Antibody variants against a cysteine-rich CPCC domain-containing protein

Target, a cysteine-rich CPCC domain-containing protein from the Terrabacteria group (residues unprefixed): MTSPTSSTDPSGRQGYSCPSCGYLTLRARAMYEICQVCGWEDTGQGDEDADEYRGGPNRVTLTEARENFRAIGASEERLLGQVRPPKDSEIPDHGR

Starting antibody Fv (heavy chain H:, light chain L:, each numbered sequentially): VH: QVQLVQSGAEVKKPGASVKVSCKAFGYTFTKYAIHWVRQAPGQGLEWVGWIYAKSGTTNYAQKFQGRVTMTRDTSISTAYMELSRLRSDDTAVYYCARLVLRGYPEDDGAYWGQGTMVTVSS VL: DIQMTQSPSSVSASVGDRVTIACRASQSVSHYLNWYQQRPGKAPQLLIYAATNLQSGVPSRFSGSGSGTDFTLTINSLQPEDFATYYCQQGYGISYTFGGGTKLEIK

This is the structural model for those sequences.
Amino acid sequence: MTSPTSSTDPSGRQGYSCPSCGYLTLRARAMYEICQVCGWEDTGQGDEDADEYRGGPNRVTLTEARENFRAIGASEERLLGQVRPPKDSEIPDHGR
Amino acid sequence: QVQLVQSGAEVKKPGASVKVSCKAFGYTFTKYAIHWVRQAPGQGLEWVGWIYAKSGTTNYAQKFQGRVTMTRDTSISTAYMELSRLRSDDTAVYYCARLVLRGYPEDDGAYWGQGTMVTVSS
Amino acid sequence: DIQMTQSPSSVSASVGDRVTIACRASQSVSHYLNWYQQRPGKAPQLLIYAATNLQSGVPSRFSGSGSGTDFTLTINSLQPEDFATYYCQQGYGISYTFGGGTKLEIK
């Protein structure tokens, strides 16, 4: 995989896809930005190291974060009071 | 073959408590939340809350705060809902369900138990 | 909690008719609205998820539309098995809410 799952354009509100929840909440990948939808802090993990616990700000693997988000709406349960649903601009256009 | 099988009907007096069970089959119980939804006779569906099977973390509808307790036993893939200080207007069928959350797991579907009738009468 | 209002509360229709059922949320729920069908004496079954997506196995005569606060379920060319009660449900936040239901009856 050679590029992010999103693009910028001149009208340009789409960000990069969060590796945990898939919504377009990140201004750039691997910048330690916290996804406001699921709470995952993007340390740069992706599919190839999703099962690795990397330590740092996330207390779960990326695989666990994805499972948690699907079940309860946050990457970690301790973050349930901090997250929000995605904005319309954060929803990927394709696959809907 | 996802299946949720609930305990049998209950008849209770006002002021008592009831505990309904929901046993899960056909999937990894700890990967999902179990929701509880009730339906009074002739009425609509009312969400009671969810429990995350993995951790036991709960989230209850405001109406039921202080009267409902949800638990689970992961060793037998079973979720429980206990409702206390019963009133006659708690008479309803109580469903457990594995519902689609805010994400897009397009093919997970929603699965409901068969329902448990709880009757509260003097 | 987000309130969900369905209209109409009941509708009478004939086999072959087109029926629309409306659902309104008290605040935006984006696309996080599901539709369920409930036959008498049965548990509800999912028809539409995320406002517009047909659940696997649901006939194409069912469709959903809308986003934000206003949503519609449409049933084209009603069949005898479609006479049931329909519920919308929001899953926008961490708490869920159902609409009051719409009973679809044979005219």

Every structure and effect on binding here is a computed estimate, presumably a reasonable one, and none has been measured.

1. Is there any binding penalty from H:Y52M with H:E106S? Prediction: yes, a large one, so the starting design remains the current lead. In CDR-H2, H:Y52 hydrogen-bonds to target N68 and rests against N68, A71 and I72, while H:E106 in CDR-H3 has no steady contact. The variant cannot be placed reliably on the target. Methionine lacks both the ring and the hydroxyl of tyrosine, making it the likelier culprit.

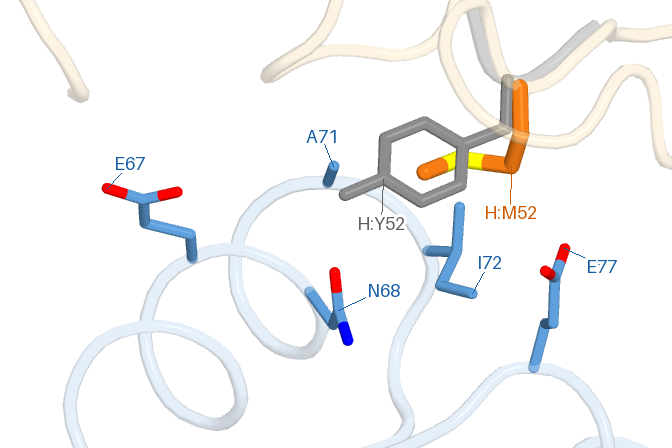
H:Y52M overlaid on the earlier pose near N68, A71 and I72, with the old side chain gray, the new one orange and target residues blue. Throughout, dashed lines are the polar contacts of just the one model drawn; the text follows the consensus of the predictions, so the two can differ.

2. Would H:K54R with H:E106D strengthen the antibody's grip on the target? Prediction: no, the grip weakens. H:K54 in CDR-H2 donates a hydrogen bond to N68. Both mutations preserve charge, but arginine's broad tip may fit poorly where lysine's small amine sits. The new binding geometry is uncertain, and the two effects cannot be separated.

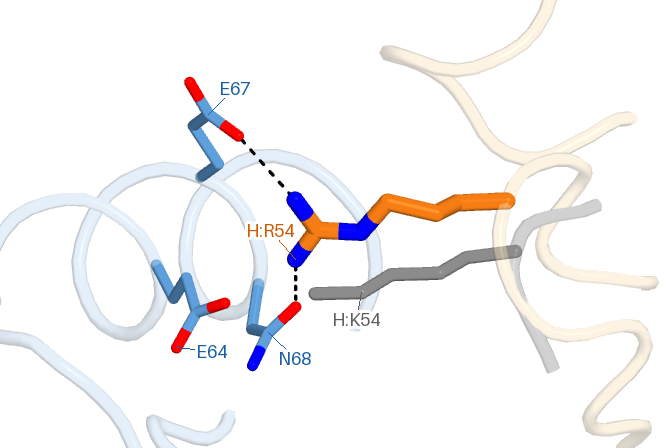
H:K54R beside target E64, E67 and N68.

3. Assuming a design with H:S55R and L:Y92L were built, would it bind better than the current lead? Prediction: probably not; it would fall far short. H:S55 in CDR-H2 hydrogen-bonds to E77, and L:Y92 in CDR-L3 lies against P85. No dependable arrangement emerges after the change. Arginine complements glutamate in charge but may be too long for a serine's place, though the leucine could also contribute.

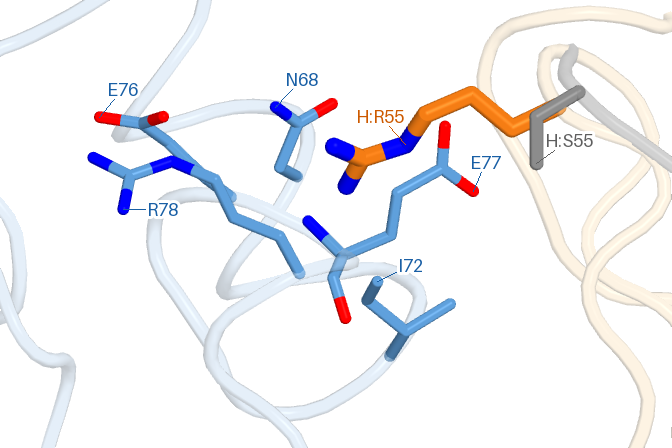
H:S55R overlaid on the earlier pose near target N68, I72 and E77.

4. Should we expect H:A33T to leave binding intact, or change it? Prediction: leave it about intact, and the mutation is not kept. H:A33 in CDR-H1 only grazes A71, whereas threonine hydrogen-bonds to that residue's backbone. Elsewhere, H:P105 gains contact with R96 and H:L101 loses contact with A71, so gains and losses may cancel.

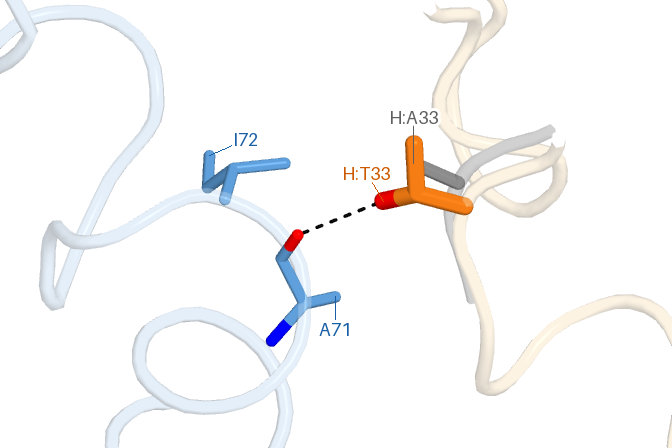
H:A33T beside target A71 and I72.

5. What would you expect if L:Y92F were tested against the target? Prediction: roughly unchanged binding, so the current lead stands. Phenylalanine sits against P85 as tyrosine does, and L:Y32 picks up packing against target Y23. The mutation removes only a hydroxyl, which apparently adds little at this position.

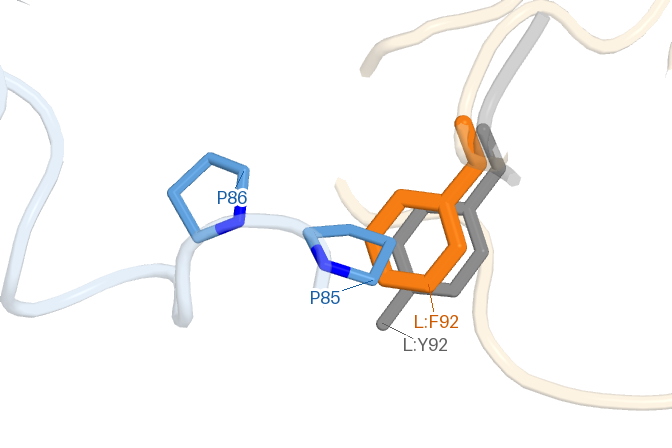
L:Y92F beside target P85 and P86.

6. Does H:Y52I carry a binding penalty? Prediction: yes, a heavy one. Tyrosine's hydrogen bond to N68 and its packing across N68, A71 and I72 give way to a complex too uncertain to interpret. Isoleucine is hydrophobic but short and branched. As the only mutation here, it suggests that this target helix needs more than a greasy partner, probably a flat ring, a hydroxyl or both.

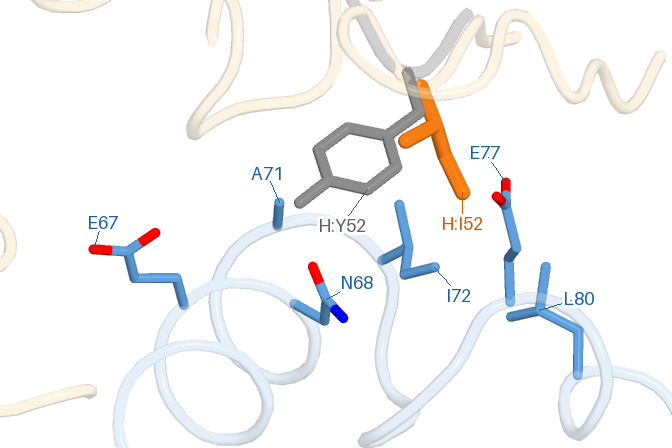
H:Y52I overlaid on the earlier pose near target N68, A71 and I72.

7. Would H:T57Y tighten the hold on the target? Prediction: yes, binding strengthens, and this design becomes the current lead. H:T57 in CDR-H2 touches E77 and hydrogen-bonds to it. Tyrosine gives up that bond, but still lies against E77 and reaches L80 as well. Covering the leucine's nonpolar surface plausibly repays more than the lost bond, which water could replace.

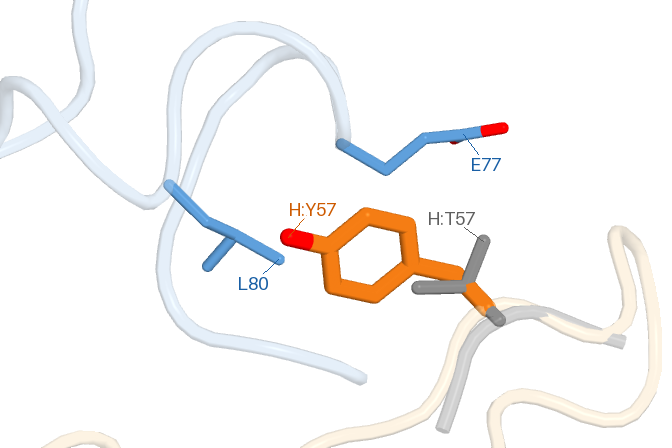
H:T57Y beside target E77 and L80.

8. If the H:Y52K variant were built, would it outdo the current lead at binding? Prediction: probably not; it would trail by a wide margin. Lysine puts a flexible, charged chain where the ring covers N68 and the nonpolar A71 and I72, and no trustworthy binding mode results. Losing the ring and bringing a charge onto that patch are both likely costs.

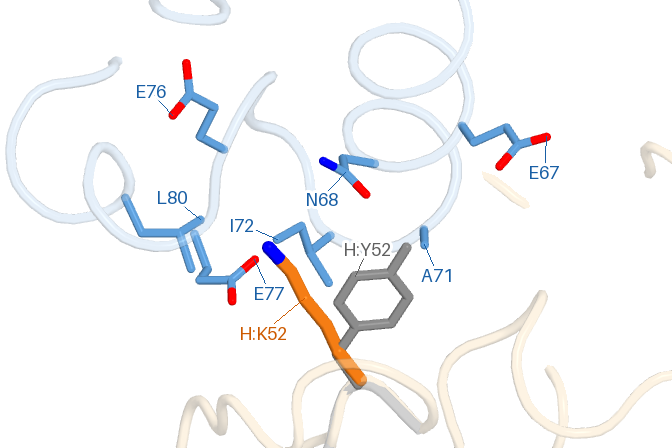
H:Y52K overlaid on the earlier pose near target N68, A71 and I72.

9. Should H:Y32R with H:Y52I preserve binding, or alter it? Prediction: alter it, much for the worse. H:Y32 in CDR-H1 merely brushes A71, while H:Y52 engages N68, A71 and I72. The variant's placement is unresolved. H:Y52I alone is very damaging in design 6, so it could explain this result, and the arginine evidently offers no rescue.

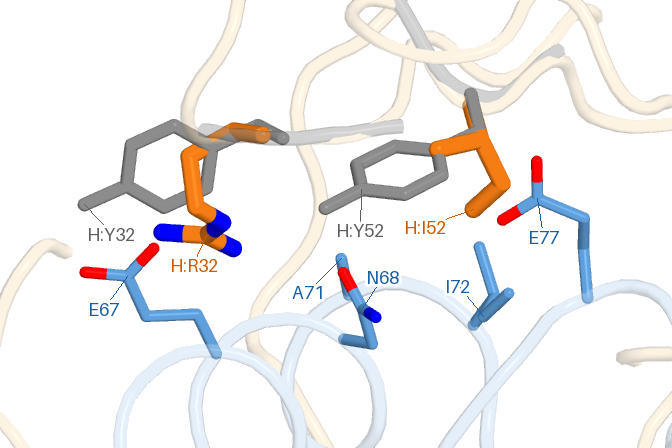
H:Y52I and H:Y32R overlaid on the earlier pose near target N68, A71 and I72.

10. What would you expect from applying H:K54N and L:Y92F together? Prediction: weaker binding, most likely. L:F92 keeps the contact with P85, but H:N54 loses lysine's hydrogen bond to N68 and finds no steady partner. Since L:Y92F is neutral in design 5, suspicion falls on asparagine, which is uncharged and probably too short to reach.

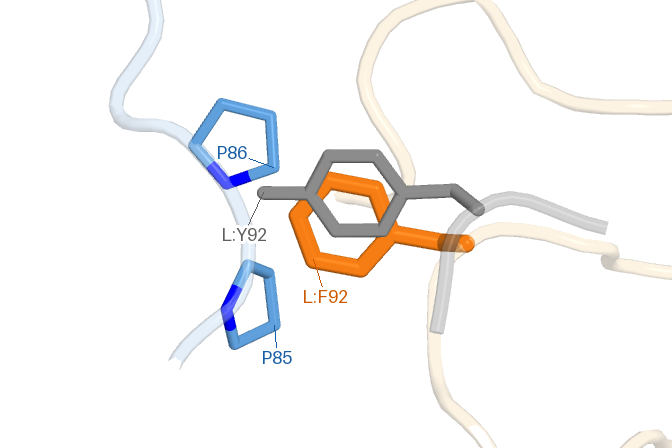
L:Y92F beside target P85 and P86.

11. Is there any cost to binding from H:S55N with L:I94Y? Prediction: yes, a steep one. In the current lead, H:S55 hydrogen-bonds to E77 and L:I94 in CDR-L3 leans on L80. Both replacements are larger and may crowd this helical stretch of the target. Without a reliable model of the new contacts, neither can be singled out.

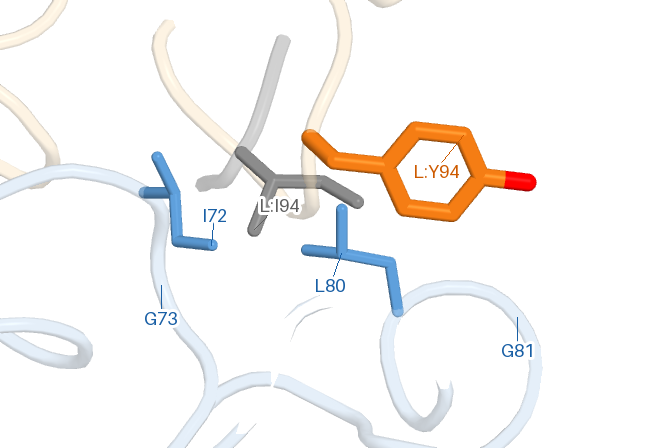
L:I94Y beside target I72, G73, L80 and G81.

12. Would H:W50P give the antibody a firmer grip? Prediction: no, a far weaker one. H:W50 in CDR-H2 spreads its large ring over I72 and L80, and the proline variant has no well-defined position on the target. Proline offers much less hydrophobic surface and restricts the backbone, so it may also disturb the neighboring binding residues.

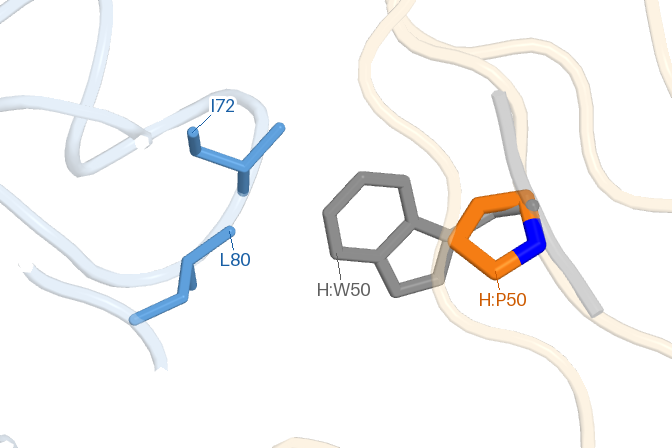
H:W50P overlaid on the earlier pose near target I72 and L80.

13. Supposing H:L101W were made, would it beat the current lead at binding? Prediction: probably not; it would fall short. H:L101 in CDR-H3 now rests on R70. Tryptophan keeps that contact and extends to I72 and G73, but H:W50 loses its contact with L80. The added bulk may shift the interface, so a residue can touch more of the target while the overall fit suffers.

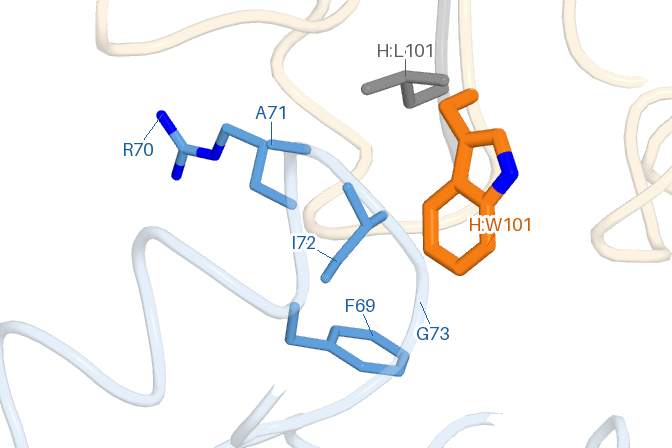
H:L101W beside target R70, I72 and G73.

14. Should we expect binding to stay the same with H:Y57K, or to change? Prediction: to change, sharply for the worse. H:Y57 covers E77 and L80, while the lysine variant yields no convincing bound arrangement. Lysine could in principle pair with E77, but any such attraction seems a poor substitute for a ring against L80.

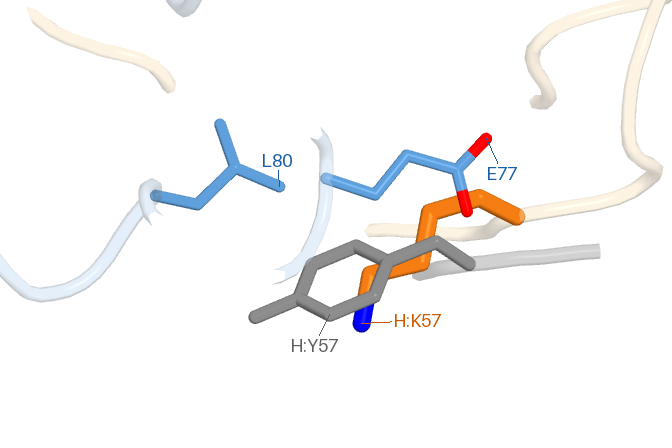
H:Y57K beside target E77 and L80.

15. What would you expect if H:A33T and L:Y92A were tested together? Prediction: much stronger binding, and both mutations join the current lead. H:T33 settles against A71, which alanine only skims, while L:A92 retains just a trace of tyrosine's contact with P85. Elsewhere, H:K31 meets E67, H:K54 forms a salt bridge with E67, and H:R102 gains contact with G73. Trimming the light-chain ring may let the heavy chain seat more snugly. However, H:A33T alone is neutral on the starting design and L:Y92A is untested alone, so the credit belongs to the pair.

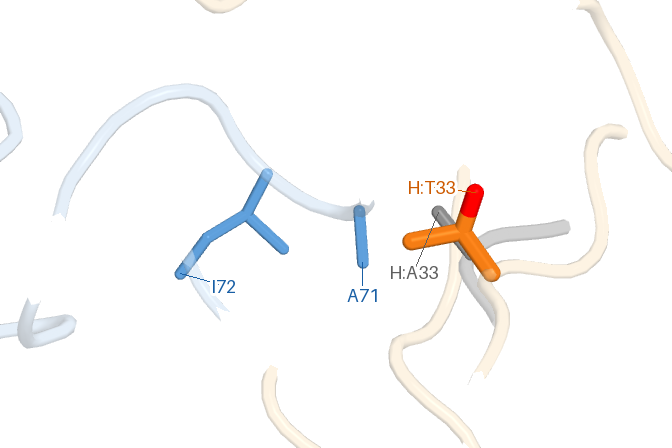
H:A33T beside target A71 and I72.

16. Any binding penalty from H:Y52I with H:R102G? Prediction: yes, a severe one. H:R102 in CDR-H3 lies against F69 and G73 and shares a backbone hydrogen bond with R70. Glycine removes its side chain and may loosen the loop, while H:Y52I takes the ring away from N68, A71 and I72. The new contacts cannot be read with confidence, and H:Y52I is costly enough alone to obscure glycine's share.

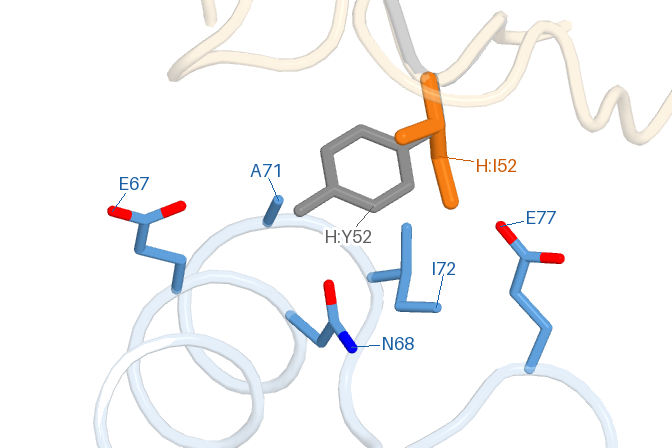
H:Y52I overlaid on the earlier pose near target N68, A71 and I72.

17. Would H:E106S with H:D107N strengthen the hold on the target? Prediction: yes, binding strengthens, and both mutations are kept. In CDR-H3, H:E106 makes a glancing contact with R70 that serine lacks, while H:N107 just reaches R70 where aspartate has no steady contact. These faint contacts do not explain the gain. Removing two negative charges might help the loop's shape or ease its approach to a target that is acidic overall.

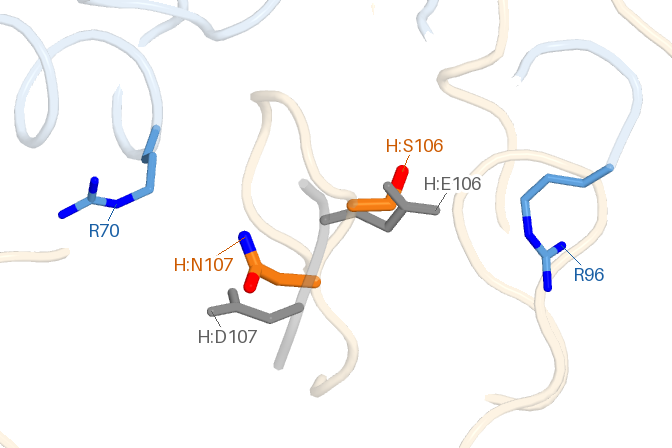
H:E106S and H:D107N near target R70 and R96.

Design 17 is the best overall and is predicted to bind far better than the start. It carries H:A33T, H:T57Y, H:E106S, H:D107N and L:Y92A.

Its sequence: VH: QVQLVQSGAEVKKPGASVKVSCKAFGYTFTKYTIHWVRQAPGQGLEWVGWIYAKSGYTNYAQKFQGRVTMTRDTSISTAYMELSRLRSDDTAVYYCARLVLRGYPSNDGAYWGQGTMVTVSS VL: DIQMTQSPSSVSASVGDRVTIACRASQSVSHYLNWYQQRPGKAPQLLIYAATNLQSGVPSRFSGSGSGTDFTLTINSLQPEDFATYYCQQGAGISYTFGGGTKLEIK

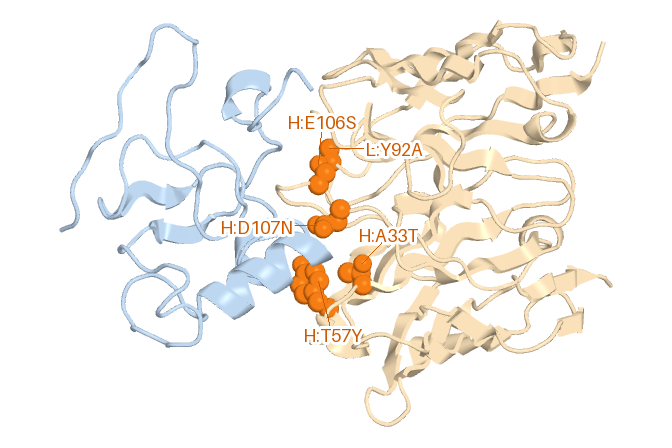
The whole final complex, with the target pale blue, the binder pale orange and side chains that differ from the start as orange spheres.

The predictions favor a binder that covers the target's E67 to I72 helix and the nearby E77 and L80 with aromatic side chains: H:W50 on I72, H:Y52 across N68, A71 and I72, and H:Y57 on E77 and L80. Around these rings, they favor a long, positive H:K54 reaching E67 and N68, and probably a small hydrogen-bonding H:S55 at E77. H:T33 with a small L:A92 is favored as a pair, as are the uncharged H:S106 and H:N107.

In the confidently modelled final interface, H:L101 and H:R102 also hold the stretch from F69 to G73, and L:I94 meets L80. The rings of H:Y104, L:H31 and L:Y32 gather around target Y23, although no mutation tests them.

The predictions argue against methionine, isoleucine or lysine in place of H:Y52, proline at H:50, lysine at H:57 and tryptophan at H:101. Larger residues at H:55 and L:94 also look risky, though that evidence comes only from paired mutations. An added contact or a matching charge appears worthwhile only when the surrounding fit is preserved.